Q: The target is a bacterial chorismate mutase: MAALRGATTLDADTREQVLDRTTELLRELLGRNGLTSSDVVSLLFTATDDVRSEFPAAAVRAAGIADVPMLCARELAIQGGSGIPLCVRVMAHVTTDRPRQELRHPYLRGASQLRSDLPE

The starting antibody Fv is: VH: QVQLVQSGAEVKKPGSSVKVSCKASGGTSSTYRINWVRQAPGQGLEWMGGINPTTGRTNYAQKFQGRVTITADKSTSTAYMELSSLRSEDTAVYYCARHEYSFNGDYAFMGVWGQGTTVTVSS VL: QSVLTQPPSASGTPGQRVTISCSGSSSKIKIIFFNWYQQLPGTAPKLLIYLNKKRYSGVPDRFSGSKSGTSASLAISGLQSEDEADYYCAAFDAYLRENVFGGGIKLTVL

Predicted starting complex, target first:
Amino acid sequence: MAALRGATTLDADTREQVLDRTTELLRELLGRNGLTSSDVVSLLFTATDDVRSEFPAAAVRAAGIADVPMLCARELAIQGGSGIPLCVRVMAHVTTDRPRQELRHPYLRGASQLRSDLPE
Amino acid sequence: QVQLVQSGAEVKKPGSSVKVSCKASGGTSSTYRINWVRQAPGQGLEWMGGINPTTGRTNYAQKFQGRVTITADKSTSTAYMELSSLRSEDTAVYYCARHEYSFNGDYAFMGVWGQGTTVTVSS
Amino acid sequence: QSVLTQPPSASGTPGQRVTISCSGSSSKIKIIFFNWYQQLPGTAPKLLIYLNKKRYSGVPDRFSGSKSGTSASLAISGLQSEDEADYYCAAFDAYLRENVFGGGIKLTVL
């Protein structure tokens, strides 16, 4: 079992962008790691306070993932910190034979600015 | 306290190559990314590329693609930057810098820098 | 041409507050996070500010950072002679997938 993480951003808080950008993120998360939907054990989504138009988890079926335990949560807003605006994040627990250092953690669109240390 | 110690100054002829080393010491043993940044005399800072020492994965600035090779030896905690086909315009100070994370592990930034290695390319 | 643009120089007198600017308006993907570096003559760059406004360890609180739209600012209050240095803004350009630096600004303390 391994954990994968990823993130993406929206340009505006709309139902369409939440669904489209979260679907993109899930497909990249699975595709870059050579996984199928049957390899997914659980999904945790977070969204920043400025994302209110839709649950990121609503994109899961569009990404071909079914019957997976999921939660959506609010990203913590720490006083004095700089948060990334319009950001959706995911933590996935998966079954895989890949060693931890070969796992890919996609940070897409504006979210790549968080993790300039991660390769594609 | 992590420290990055770089190899000494080099004088090179046009058309040759240079290989600069960057050894990490102290602090936690880490797989954090090592970056290379150069600065020509009187000029600004310019990112060249970086490597994840654990996986060996690299990325390069488009400007240097094809001339720069960044490698790492995890057993010695040392990264290397080799620049080939040197020209007088490659005269610069070459820095290595290591990524660090914010407290929550969410944001990566270049916080620890080596002392710099002066490379002079002259005929 | 440059993703990050800075004026070439600034000046102030001891005790003043100065503000140093950086524009990321030409980037294809909006820059969200700016870092700031100080470079004293003959030395390696030193990180001052990350995440737009967070001070790096050991940086005095007279250094502060802020962001407005596509632009970032570094403010130095209570200007001191040792603040005479070059100052660089930096970011990760998500379109190029490269770390980028502004051209730098030479701060002179009169």

How does it sit?

A: Structures and binding outcomes here are all computed, not measured. Numbering runs sequentially along each chain. VH CDR-H3 lies along target Leu114 to Asp117 and reaches Arg5 and Arg89, while VL CDR-L1 covers target Ile84 and Gln113.

Q: The first round puts aspartate in place of VH Asn104, which has no steady target contact. Is predicted binding tighter or looser?

A: Tighter, so this becomes the incumbent, the best design so far. The aspartate makes no steady contact either, leaving the gain unexplained.

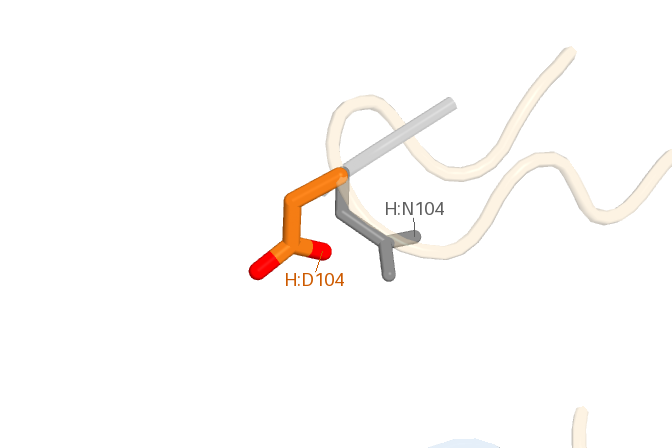
Aspartate (orange) in place of VH Asn104 (gray), with target residues, blue elsewhere, too distant to draw. These views use one predicted model apiece and draw its polar contacts as dashes; some don't hold up in repeat predictions, and the text doesn't count them.

Q: Is arginine in place of VH Tyr107, which rests against target Leu114, an upgrade?

A: No, a predicted downgrade. Arginine keeps that contact and pairs with target Glu75, but approaches target Arg89, where repulsion may outweigh the new salt bridge.

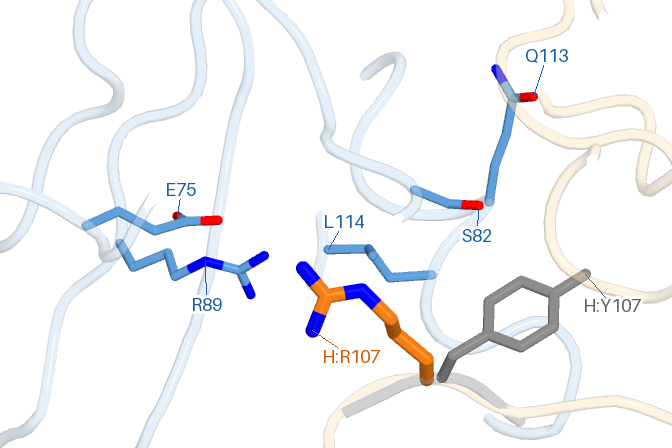
Arginine in place of VH Tyr107, with target Glu75, Arg89 and Leu114.

Q: VL Phe92, in CDR-L3, lies against target Ser112, Gln113 and Ser116. Does methionine there hold the target more firmly in the model?

A: No, far less firmly, and no reliable pose emerges. A flexible chain may be a poor substitute for the flat ring.

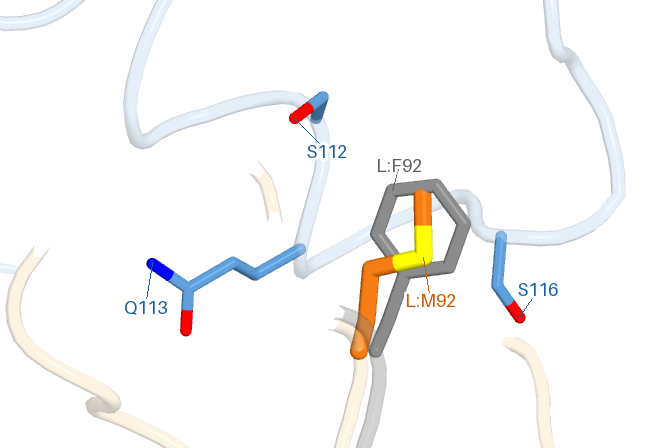
Methionine in place of VL Phe92, with target Ser112, Gln113 and Ser116.

Q: With glutamine in place of that same VL Phe92, is binding expected to tighten or loosen?

A: To loosen greatly, again without a trustworthy pose. Both nonpolar and polar replacements lose, suggesting that the ring's shape matters.

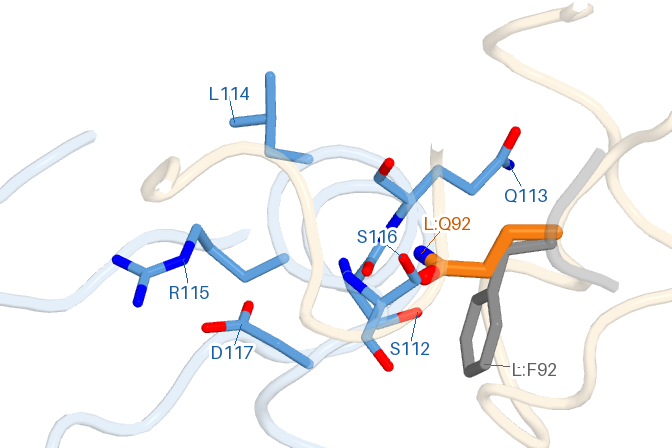
Glutamine in place of VL Phe92, overlaid on the earlier pose, with target Ser112 to Asp117.

Q: VH Asp106 forms salt bridges with target Arg5 and Arg89 and hydrogen-bonds to target Tyr107. VL Phe33 touches target Ser82, Ile84, Gln113 and Leu114. Are glutamate and leucine in their respective places an upgrade?

A: Yes, a predicted upgrade, and both carry forward. Glutamate retains the Arg89 bridge; leucine keeps the ring's partners and adds a backbone hydrogen bond to target Gln113. The backbones of VH Asp104 and Gly105 now bond to target Arg5 and Arg115, respectively. The loops may settle better, but neither change can be credited alone.

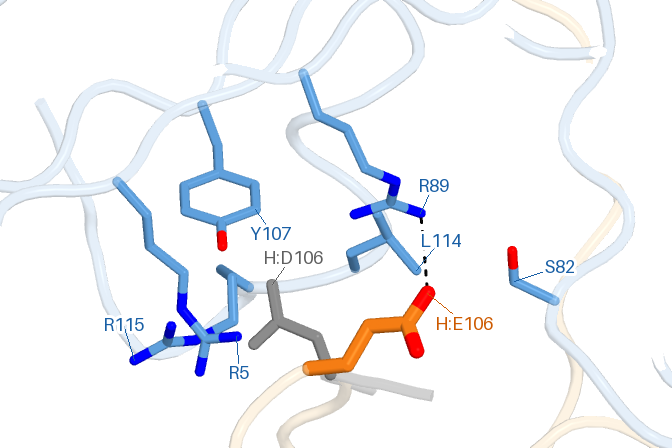
Glutamate in place of VH Asp106, with target Arg5, Arg89 and Tyr107.

Q: Next come serine in place of VL Ile29, which touches target Arg109, and asparagine in place of VL Lys53, which touches target Gly80. Is the modelled grip firmer?

A: No, about as firm, so the incumbent stays. Serine has no steady contact and asparagine only grazes Gly80. Either those contacts matter little, or the effects cancel.

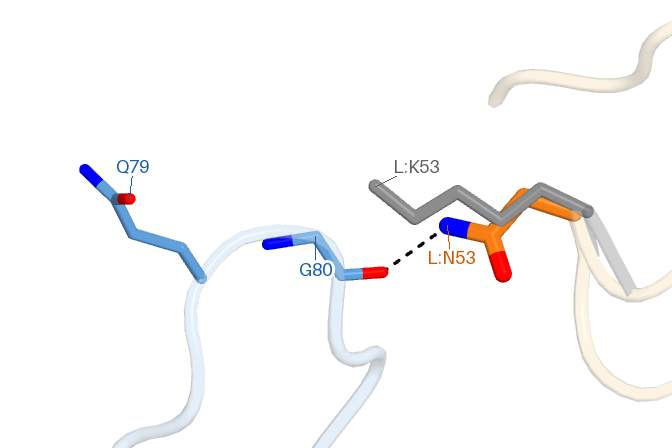
Asparagine in place of VL Lys53, with target Gln79 and Gly80.

Q: VH Arg33, in CDR-H1, leans on target Asp117 and Pro119. Does glutamine in its place tighten or loosen predicted binding?

A: It loosens it. Glutamine keeps Asp117 but loses Pro119, as does VH Asn59, amid other shifts. Arginine's reach, and its charge beside an acid, probably help.

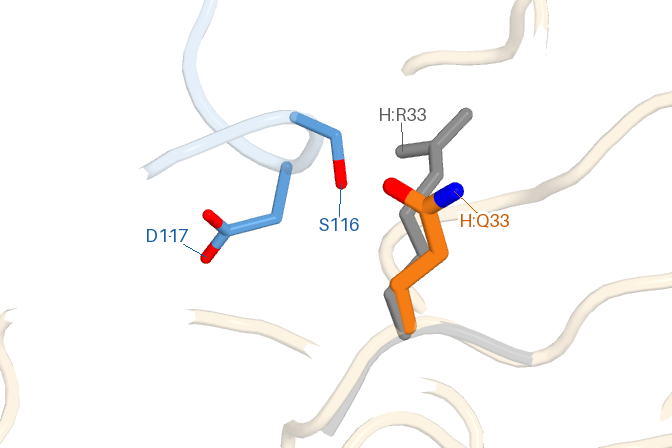
Glutamine in place of VH Arg33, the old binder overlaid on the new pose, with target Ser116 and Asp117.

Q: VL Ala94 just brushes target Arg109, Ser112 and Gln113. Is leucine there an upgrade?

A: No, a computed downgrade. Leucine presses against Gln113 and VL Asn99 gains a hydrogen bond to target Ser116, but VL Lys30 loses its backbone bond to Gln113. The bulk may disturb neighbouring CDR-L1.

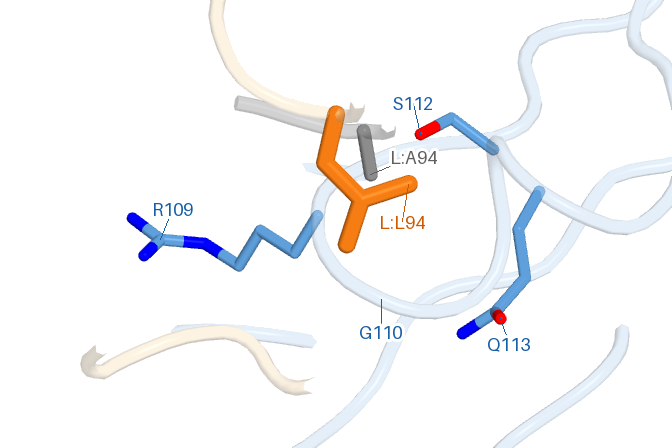
Leucine in place of VL Ala94, with target Arg109, Ser112 and Gln113.

Q: VL Ile32 touches target Ile84 and bonds through its backbone to target Gln113. Is tyrosine in its place predicted to hold more firmly?

A: Yes, more firmly, and it joins the incumbent. The backbone bond stays while packing shifts to target Pro85. Aromatic rings often sit well against proline, which may explain the gain.

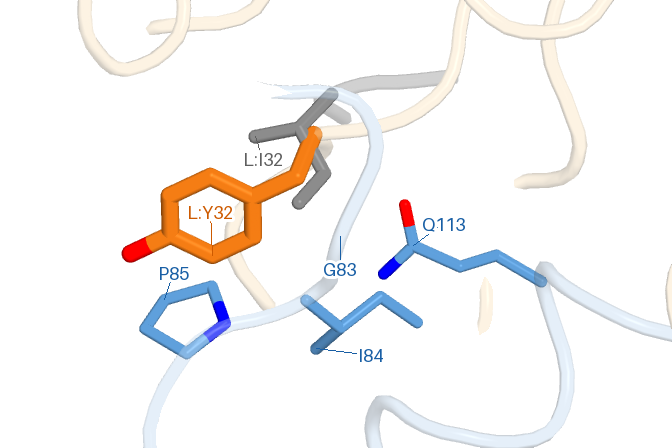
Tyrosine in place of VL Ile32, with target Ile84, Pro85 and Gln113.

Q: VL Leu33 nestles among target Ser82, Ile84, Gln113 and Leu114. With arginine in its place, is modelled binding tighter or looser?

A: Far looser, with no dependable pose. Burying a charge beside Ile84 and Leu114 is probably costly, whereas phenylalanine and leucine both suit such nonpolar neighbours.

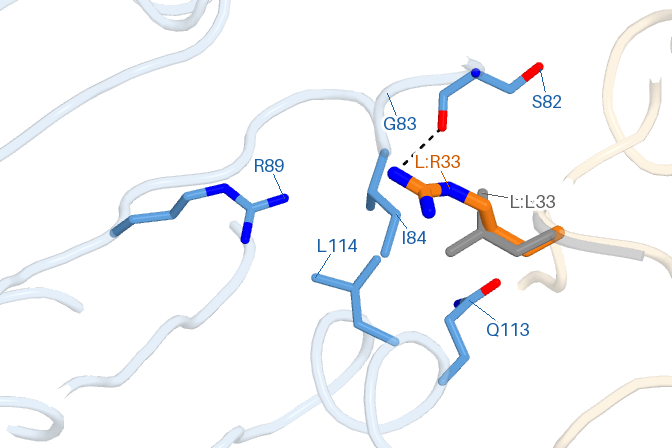
Arginine in place of VL Leu33, with target Ile84, Arg89 and Leu114.

Q: Is asparagine in place of VL Lys53, the CDR-L2 residue against target Gly80, an upgrade by itself?

A: Yes, a predicted upgrade, and it is kept. Asparagine hardly reaches Gly80, so contacts do not explain why. The serine at VL 29 may have masked this benefit earlier, though VL 32 also differed then.

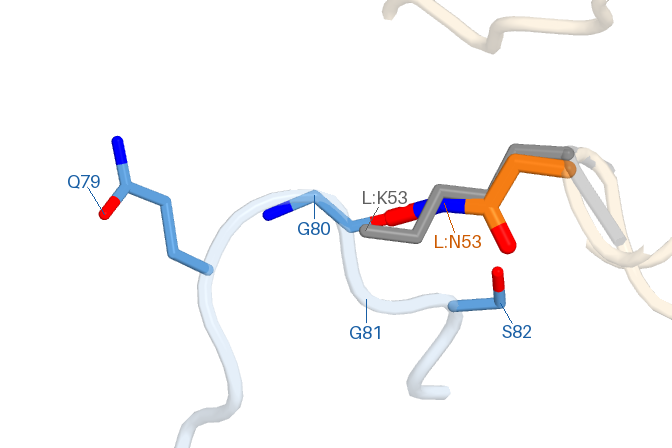
Asparagine in place of VL Lys53, with target Gln79 to Ser82.

Q: This round pairs lysine in place of VH Arg33, against target Asp117 and Pro119, with serine in place of VL Arg97, which skims target Ser112, Pro119 and Glu120. Is the expected hold firmer?

A: No, far less firm. Lysine keeps only Asp117, serine has no steady contact, and VH Gly105 loses its bond to target Arg115. Like glutamine, lysine misses Pro119, hinting that charge cannot replace reach, but either change could be responsible.

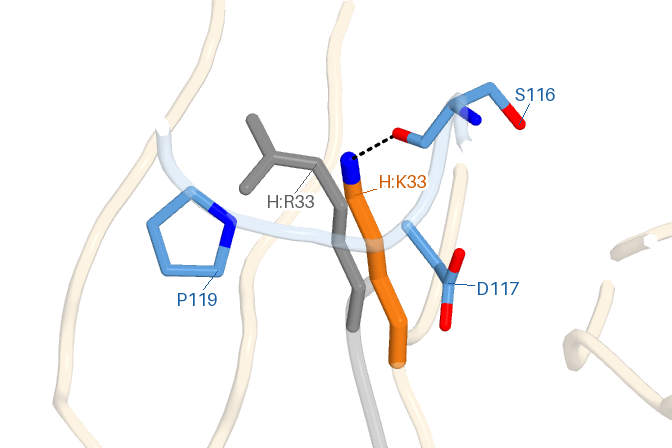
Lysine in place of VH Arg33, with target Asp117 and Pro119.

Q: VH Ala108 bonds backbone to backbone with target Leu114 and touches target Arg115 and Asp117. Is isoleucine there predicted to bind more tightly or loosely?

A: Far more loosely. Those contacts survive, but others rearrange, and VH His99 loses its hydrogen bond to target Ser116. The branched side chain probably crowds a snug site.

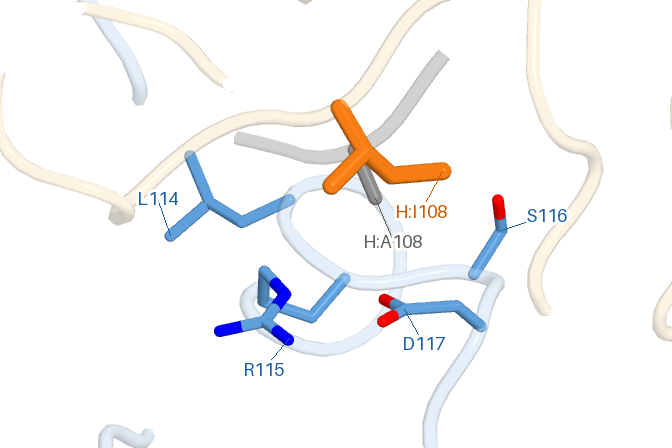
Isoleucine in place of VH Ala108, with target Leu114 to Asp117.

Q: VH Glu106 now engages target Arg5, Arg89 and Tyr107, and VL Tyr32 meets target Ile84, Pro85 and Gln113. Are aspartate and threonine in their respective places an upgrade?

A: No, a predicted downgrade. Aspartate keeps the salt bridges and hydrogen bond but packs less. Threonine adds hydrogen bonds to target Gly83 and Gln113 but leaves Ile84, and VL Lys30 loses its Gln113 bond. Lost packing may outweigh the new bonds, though neither change is isolated.

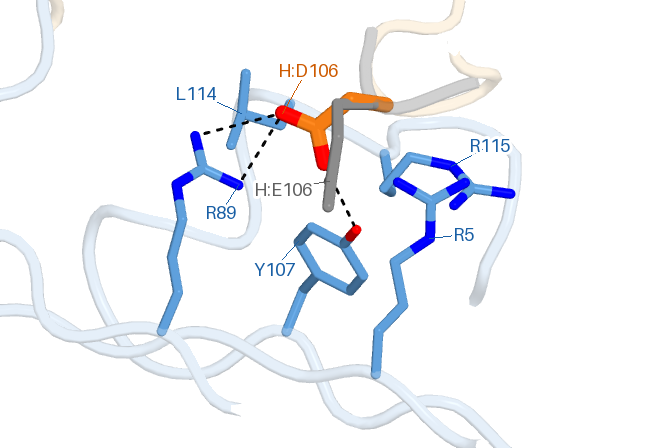
Aspartate in place of VH Glu106, with target Arg5, Arg89 and Tyr107.

Q: Which design is best overall?

A: The one with VH Asp104 and Glu106 and VL Tyr32, Leu33 and Asn53, predicted to bind far better than the start: VH: QVQLVQSGAEVKKPGSSVKVSCKASGGTSSTYRINWVRQAPGQGLEWMGGINPTTGRTNYAQKFQGRVTITADKSTSTAYMELSSLRSEDTAVYYCARHEYSFDGEYAFMGVWGQGTTVTVSS VL: QSVLTQPPSASGTPGQRVTISCSGSSSKIKIYLFNWYQQLPGTAPKLLIYLNNKRYSGVPDRFSGSKSGTSASLAISGLQSEDEADYYCAAFDAYLRENVFGGGIKLTVL

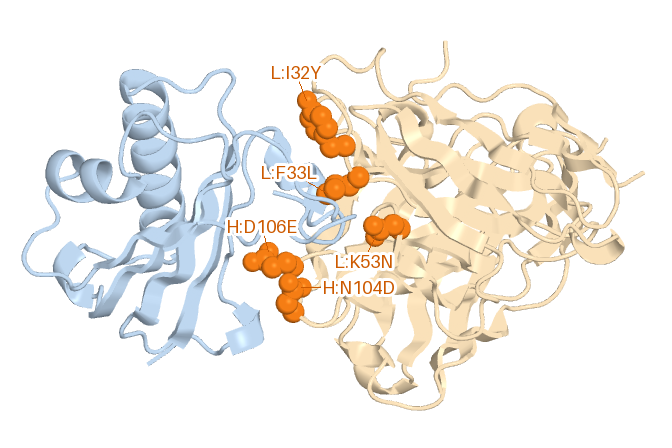
The final complex, target pale blue and binder pale orange, with changed side chains as orange spheres.

Q: What does this target want from a binder?

A: In VH, the predictions favor an acid at 106, probably glutamate, facing target Arg5 and Arg89; a small residue at 108 beside target Leu114; and arginine at 33 spanning target Asp117 and Pro119. In VL, they favor aromatic rings at 92, against target Ser112, Gln113 and Ser116, and at 32, against target Pro85, with a nonpolar side chain at 33. VH Asp104 and VL Asn53 help for less clear reasons. They disfavor arginine at VH 107 or VL 33, and extra bulk at VH 108 or VL 94, even when new contacts appear.